The surface this binder covered was mostly loop, taken from the C-terminal part of the target, with a short helical stretch and a little strand alongside. The target was a dinitrogenase iron-molybdenum cofactor biosynthesis domain-containing protein from Sulfuricurvum, possibly just one domain of it.

Target sequence: MIAIPIESPEGAPMSSKLFGNAKYFALYDPATDRHTLVSNEGCGNGIKTAAFLLERGATSALYGFLGDGPFHTMIRGGMKVFWLGRKTMRLQEAIRCALKGQLVEVTPDNASLYLDPGTDAGACTCGCSHD

The starting design was a 67-residue helical minibinder: PSKKELKERKAAFARLNYAVYDPGRDIYENGKFASEEDKRQFLRMMHTVYLAFAAGFKALREAIAAQ

The predicted pose of the binder on its target:
């Protein structure tokens, strides 16, 4: 399954720029072309968010902003990581980009260019209620 | 400096960080490199910049926590 952070589960969901502070994720299964919207049980902590996604069976994750801790947690768990860019988009567009291989895969070799050193593991970087 | 001032400095530092990284990502993705080795050298340079920003953010987080 592909894990995609979303801003809200309502209507036509938009991707979120957040990862550890995203309140929701979409878990998309390319085998069935279906997705499930889930609450982020690790919200407020990027490493716990990564662990939550691994527990839910995610094999890849998309992100807008991602810190070093959650990235390495996902890589050690065997996940692939892809950068969505800085703009939010509709969930269906994010899925399409992922399926067409249009996203940059972030690996240990290029991570220092694509990771966001200002993103604290477990710290909120937006107007999250836990600030 | 106050905790509020330190948080404002961290926000300004984050804006500076993104002003470096947006062009760096664009150059890496869309730039014309003379060789794959030149592209790898650019990435190694960006790794050094990454470590400098990570250190700066760490120092700002620690200063905020000490207030």
């Amino acid at each position: 399954m592909i894990a995609i952070p979303i801003e809200s589960p309502e209507g036509a969901p938009m991707s979120s720029k957040l990862f550890g502070n995203a309140k929701y994720f979409a878990l998309y299964d390319p085998a069935t072309d279906r997705h499930t919207l889930v609450s982020n049980e690790g919200c407020g902590n990027g490493i716990k968010t990564a662990a939550f996604l691994l527990e839910r069976g995610a094999t890849s994750a998309l992100y807008g902003f991602l810190g070093d801790g959650p990235f390495h947690t996902m890589i050690r768990g065997g996940m692939k990581v892809f950068w969505l860019g800085r703009k939010t988009m509709r969930l269906q567009e994010a899925i399409r980009c992922a399926l067409k291989g249009q996203l940059v895969e972030v690996t240990p070799d290029n991570a220092s260019l694509y990771l966001d050193p200002g993103t604290d593991a477990g710290a909120c970087t937006c107007g999250c209620s836990h600030d | 400096p106050s905790k509020k001032e330190l948080k404002e400095r961290k926000a300004a530092f984050a804006r500076l960080n993104y002003a470096v990284y947006d062009p760096g990502r664009d150059i890496y993705e869309n730039g014309k490199f003379a060789s794959e080795e030149d592209k790898r050298q650019f990435l190694r340079m960006m790794h050094t910049v990454y470590l400098a920003f990570a250190a700066g953010f760490k120092a700002l987080r620690e200063a905020i926590a000490a207030q």

Every structure here was computed, and every effect rests on a model's assessment of the predicted interface, with nothing measured. All swaps were in the binder, and each mutant was compared with the template, meaning the best design up to that point.

The first mutant was His47Met, in helix 2. The starting design could not be placed reliably on the target, so the histidine had no assignable partners. The predicted effect on binding was negative. The mutant had no trustworthy placement either, so contacts could not explain the cost of trading a polar ring for a flexible, greasy chain.

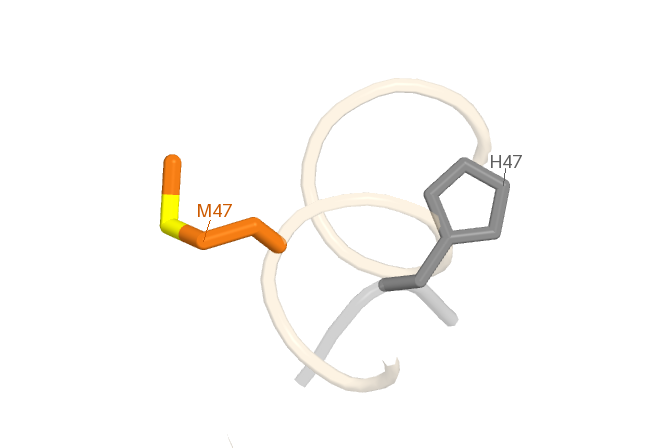
His47Met, with the old binder laid onto the new pose and no target residue near enough to draw; close-ups show the old side chain gray, the new one orange and target residues blue. These views use one predicted model apiece and draw its polar contacts as dashes; the description keeps to bonds found in a majority of the models.

Arg25Lys, in helix 1, kept the positive charge of a residue whose partners were also unknown. When it was introduced into the template, modelled binding declined. The docking stayed uncertain, but the result hinted that charge alone was not enough: lysine lacks arginine's flat guanidinium group, which can stack and donate several hydrogen bonds.

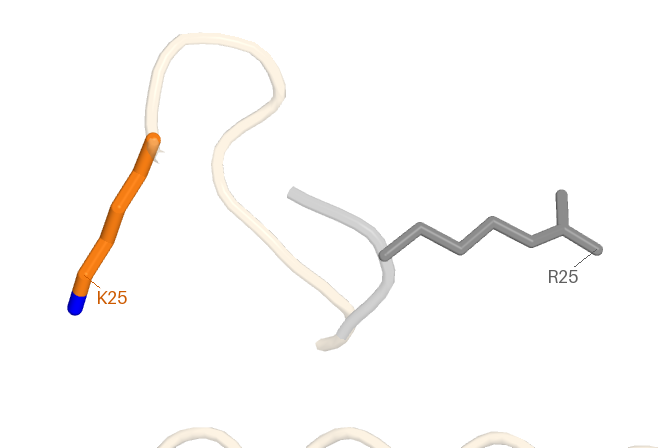
Arg25Lys, with the old binder laid onto the new pose and no target residue within drawing range.

Arg25Glu reversed the charge of that same arginine. Edited this way, the binder was expected to hold the target less strongly. No dependable contacts emerged. Since both a positive and a negative replacement lost ground, arginine's shape or hydrogen bonding may have mattered.

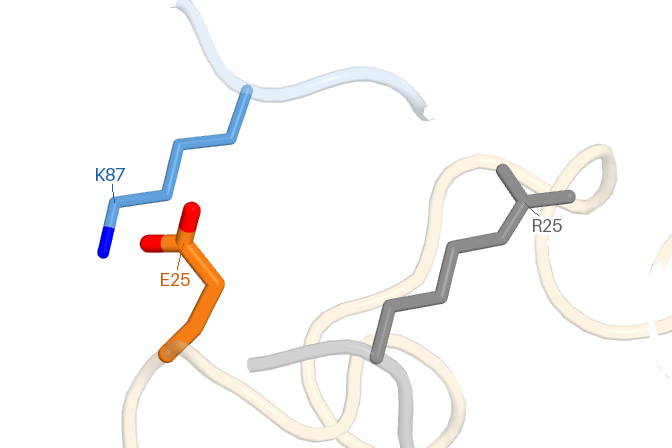
Arg25Glu near target Lys87, with the old binder laid onto the new pose.

Glu29Lys made the opposite reversal one turn further along helix 1, again with no known partners for the old residue. This mutant was predicted to bind more weakly than the template. Its position on the target was unresolved, so the loss could not be traced to any particular charge pair.

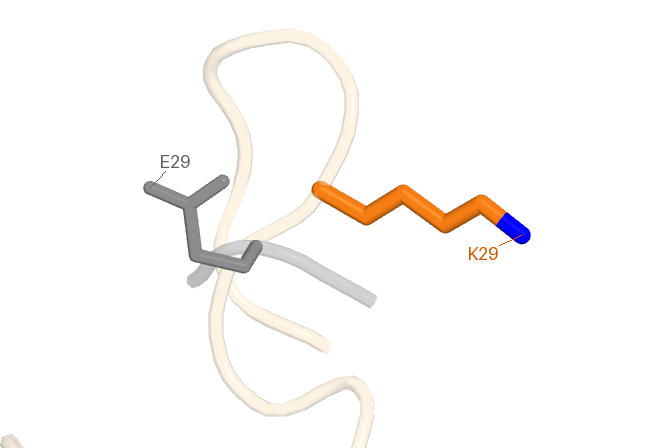
Glu29Lys, with the old binder overlaid on the new pose and no target residue close enough to show.

Leu43Tyr put a larger, hydroxyl-bearing ring in place of a helix 2 leucine whose contacts were undefined. In terms of predicted binding, it was a step backward. The extra bulk or polarity may have been unwelcome, though the complex was too uncertain to tell.

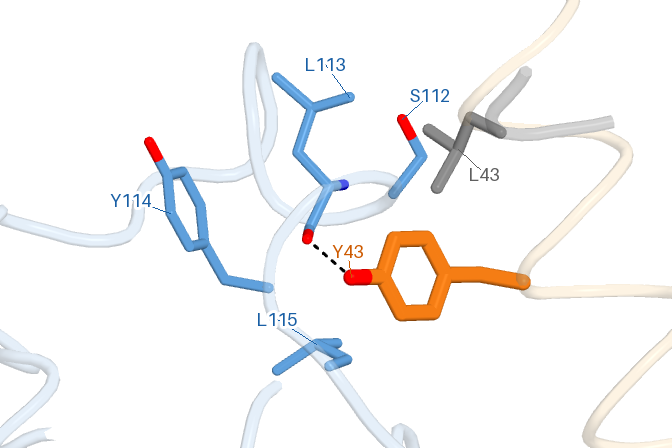
Leu43Tyr with target Ser112, Leu113, Tyr114 and Leu115, the old binder laid onto the new pose.

His47Arg exchanged the unplaced helix 2 histidine for a long, positively charged side chain. The model's output was impaired binding. Arginine brought more reach and more hydrogen bond donors, yet no credible interface came with them.

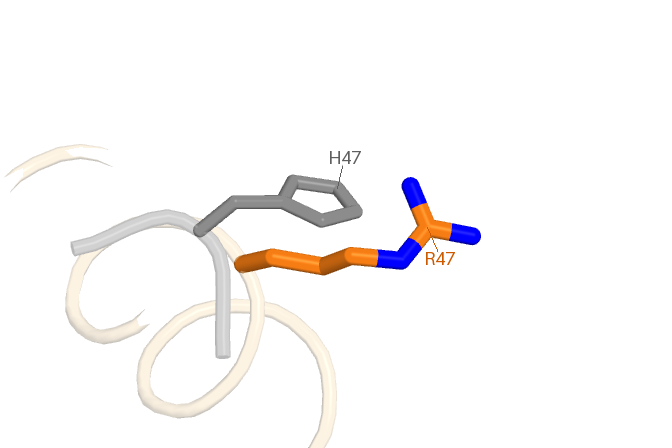
His47Arg, with the old binder laid onto the new pose and no target residue near enough to draw.

Tyr28Glu replaced a helix 1 aromatic, its partners undetermined, with an acid. The computed effect on binding was negative. There were no reliable new contacts to inspect, but losing a broad ring that could bury surface was a plausible cost.

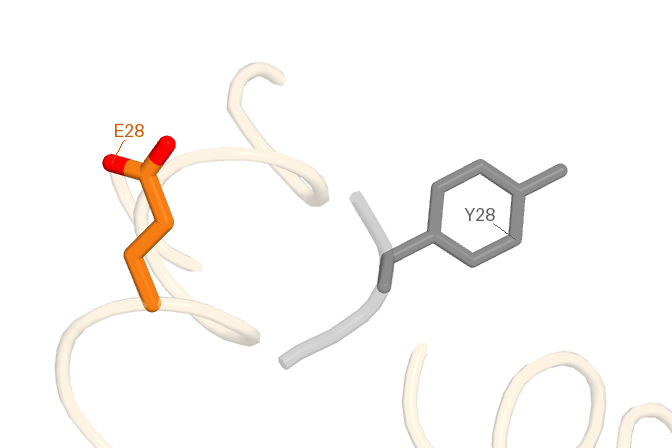
Tyr28Glu, with the old binder overlaid on the new pose and no target residue in range.

His47Gln was a milder change to the histidine, keeping a polar group of similar reach. With it in the template, predicted binding declined, and the placement remained doubtful. Methionine, arginine and glutamine had all fallen short, which suggested a preference for the compact imidazole ring itself.

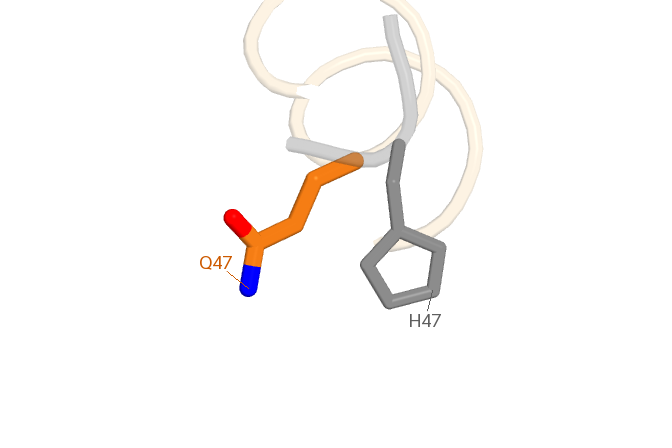
His47Gln, with the old binder laid onto the new pose and no target residue close enough to show.

Glu29Leu turned the helix 1 glutamate, still without assigned partners, into a hydrophobic residue. So edited, the binder was predicted to bind less strongly. The model again settled on no clear arrangement. Taken with the lysine result, this pointed tentatively to a role for the carboxylate.

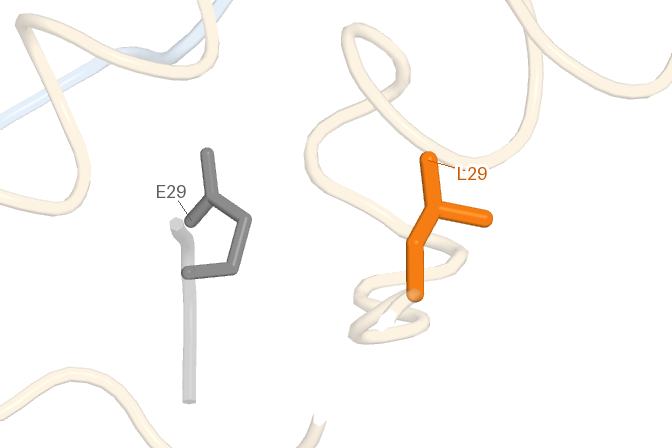
Glu29Leu, with the old binder overlaid on the new pose and no target residue within drawing range.

Phe57Met, late in helix 2, kept hydrophobic character at another position with no established contacts. The mutant was expected to show weaker binding than the template. Its docking was unreliable too, so a need for a rigid, flat ring was only an inference from the chemistry.

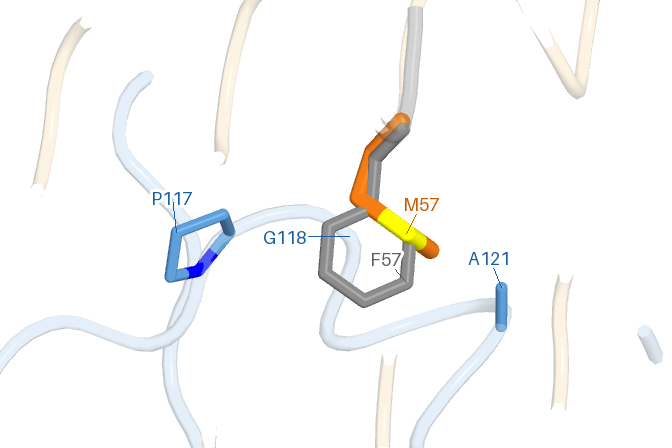
Phe57Met with target Pro117, Gly118 and Ala121.

Gly24Ala added a methyl group in helix 1, where the glycine had no assignable contacts. In terms of predicted binding, it was a large improvement, and this mutant became the template. The binder now took up a well-defined position, with Ala24 just grazing target Leu113. So light a touch seemed too little to explain the gain. Alanine favors helix much more than glycine does, so it probably steadied helix 1 and the side chains displayed around it.

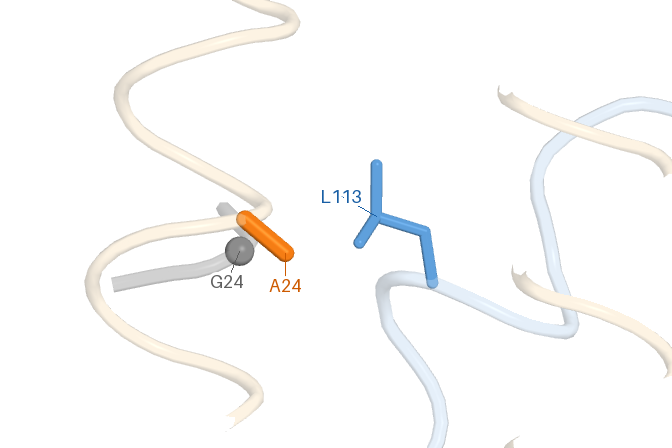
Gly24Ala with target Leu113.

Glu29Tyr was made on the Ala24 template, where the glutamate lay against target Val104 and Tyr114 and hydrogen bonded to the latter. The model's output was severely impaired binding, and the binder no longer had a dependable placement. Losing the hydrogen bond was a likely contributor, and a need for glutamate here also fitted the lysine and leucine results.

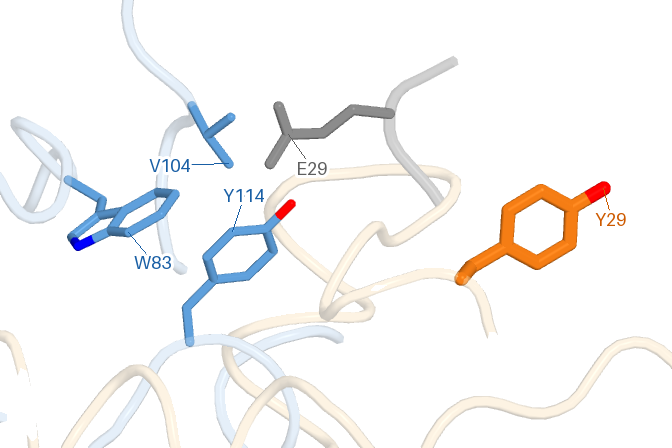
Glu29Tyr laid onto the earlier design's pose, with target Trp83, Val104 and Tyr114.

Ala24Ile enlarged the residue that brushed target Leu113. The predicted effect on binding was strongly negative. Isoleucine made no more than the same glancing contact, while its neighbors rearranged. Binder Tyr21 lost its hydrogen bond to the target Ser112 backbone and its packing against Leu113, and binder Tyr28 came off target Tyr114. New contacts from binder Tyr21 to target Pro117 and from binder Met46 to target Ser112 evidently did not compensate. Position 24 seemed to need a helix former small enough to leave the surrounding packing alone.

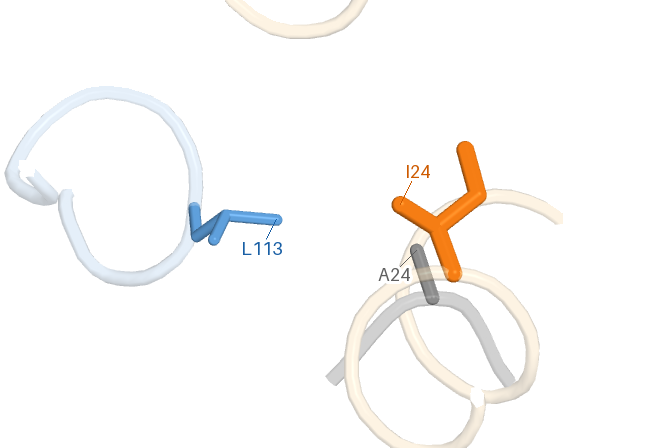
Ala24Ile with target Leu113.

Phe53Val shrank a helix 2 residue that rested on target Pro117. When it went into the template, modelled binding fell sharply. Valine still reached Pro117, and binder Lys10 gained a salt bridge to target Asp120, but binder Asn17 lost contact with Pro117 and binder Tyr21 lost its bond to the target Ser112 backbone. The large ring may have supported the local geometry in a way that valine, small and a poorer helix former, could not.

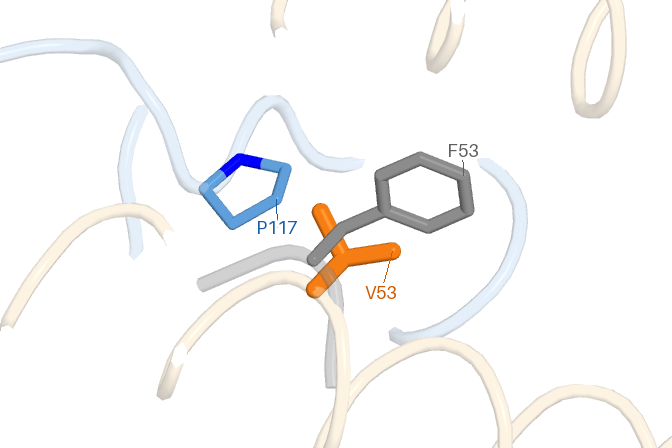
Phe53Val with target Pro117.

Tyr21Phe removed the hydroxyl from a helix 1 tyrosine that hydrogen bonded to the target Ser112 backbone and leaned on Leu113. With this swap the binder was expected to bind more strongly, and Phe21 joined Ala24 in the template. The ring kept its Leu113 contact, although binder Glu29 slipped away from target Val104. Perhaps the hydrogen bond had not repaid the cost of stripping water from the hydroxyl. Its loss alone was therefore unlikely to explain the Ala24Ile and Phe53Val results.

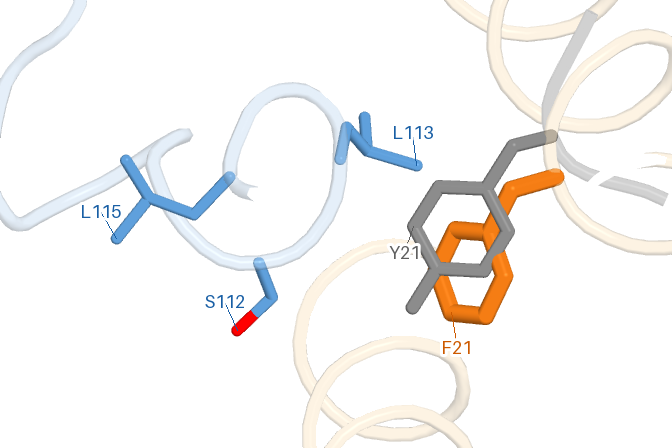
Tyr21Phe with target Ser112, Leu113 and Leu115.

Tyr18Glu replaced a helix 1 tyrosine that sat against target Phe65 and Arg86 and hydrogen bonded to target Asp116. This mutant was predicted to bind more strongly than the template, and it was carried forward. Glu18 formed a salt bridge with Arg86, and binder Phe42 picked up a contact with target Leu113. Those gains apparently outweighed both the lost ring packing and the nearby negative charge of Asp116.

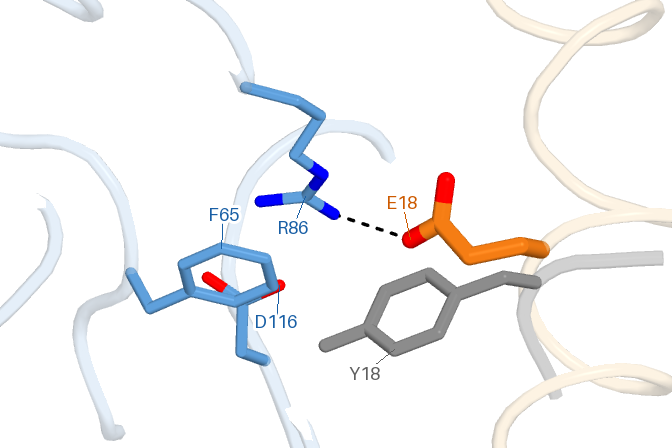
Tyr18Glu with target Phe65, Arg86 and Asp116.

Glu18Asp shortened the acid that paired with target Arg86 and lay close to Asp116. In terms of predicted binding, it was neither a clear gain nor a clear loss, so the template kept Glu18. Aspartate preserved the salt bridge without the close approach to Asp116. Binder Phe53 and Ala54 gained packing against target Pro117, and binder Arg61 moved its hydrogen bond from the backbone of target Pro117 to that of Gly118. The charge seemed to matter more here than the exact length.

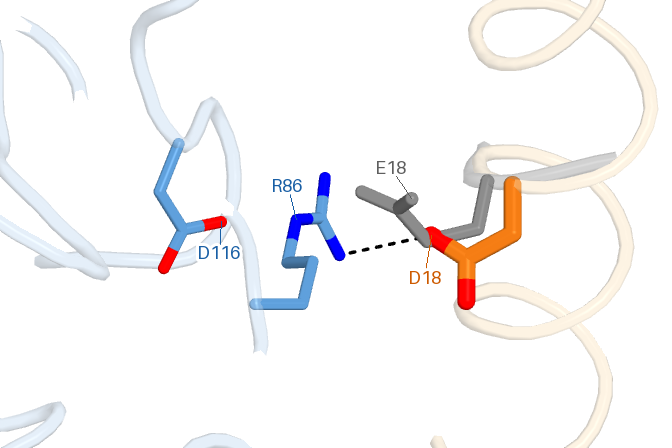
Glu18Asp with target Arg86 and Asp116.

The best design overall was Tyr18Glu/Tyr21Phe/Gly24Ala, with a confidently modelled interface and far better predicted binding than the start.

Final sequence: PSKKELKERKAAFARLNEAVFDPARDIYENGKFASEEDKRQFLRMMHTVYLAFAAGFKALREAIAAQ

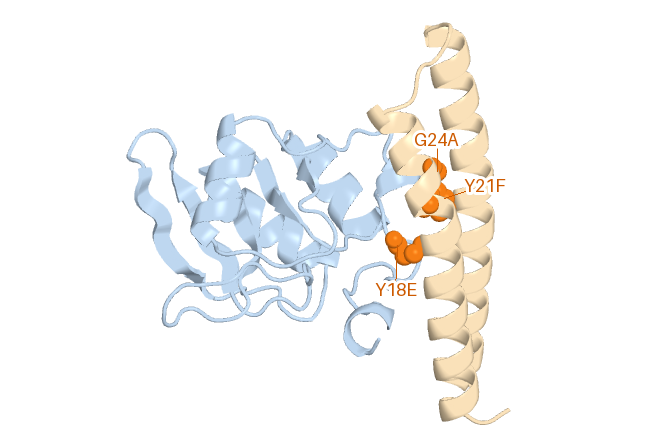
The whole final complex, with the target pale blue, the binder pale orange and the Tyr18Glu/Tyr21Phe/Gly24Ala side chains as orange spheres.

For this target, the predictions favored a largely hydrophobic cradle around its Leu113, built from binder Phe21, Arg25, Tyr28, Phe42, Leu43 and Met46. Arg25 also lay against target Trp83 and Tyr114 and bonded to the Leu113 backbone, while Tyr28 covered target Asn110 and Tyr114. A second patch centered on target Pro117, where binder Tyr50 and Phe57 supplied rings and Arg61 bonded to the backbone. Further hydrogen bonds ran from binder Glu29, His47 and Tyr50 to target Tyr114, Ser112 and Asp68, respectively. Binder positions 42, 46, 50 and 61 were never varied, so their roles rested on the modelled structure alone.

On the binder, the model preferred an acid at 18 to meet target Arg86, phenylalanine over tyrosine at 21, a small helix former at 24, glutamate at 29 and a large ring at 53. It most strongly disfavored glycine or isoleucine at 24, tyrosine at 29 and valine at 53. The predictions also favored leaving Arg25, Tyr28, Leu43, His47 and Phe57 alone, though that evidence was softer, because those swaps were made in a binder that had no settled position on the target.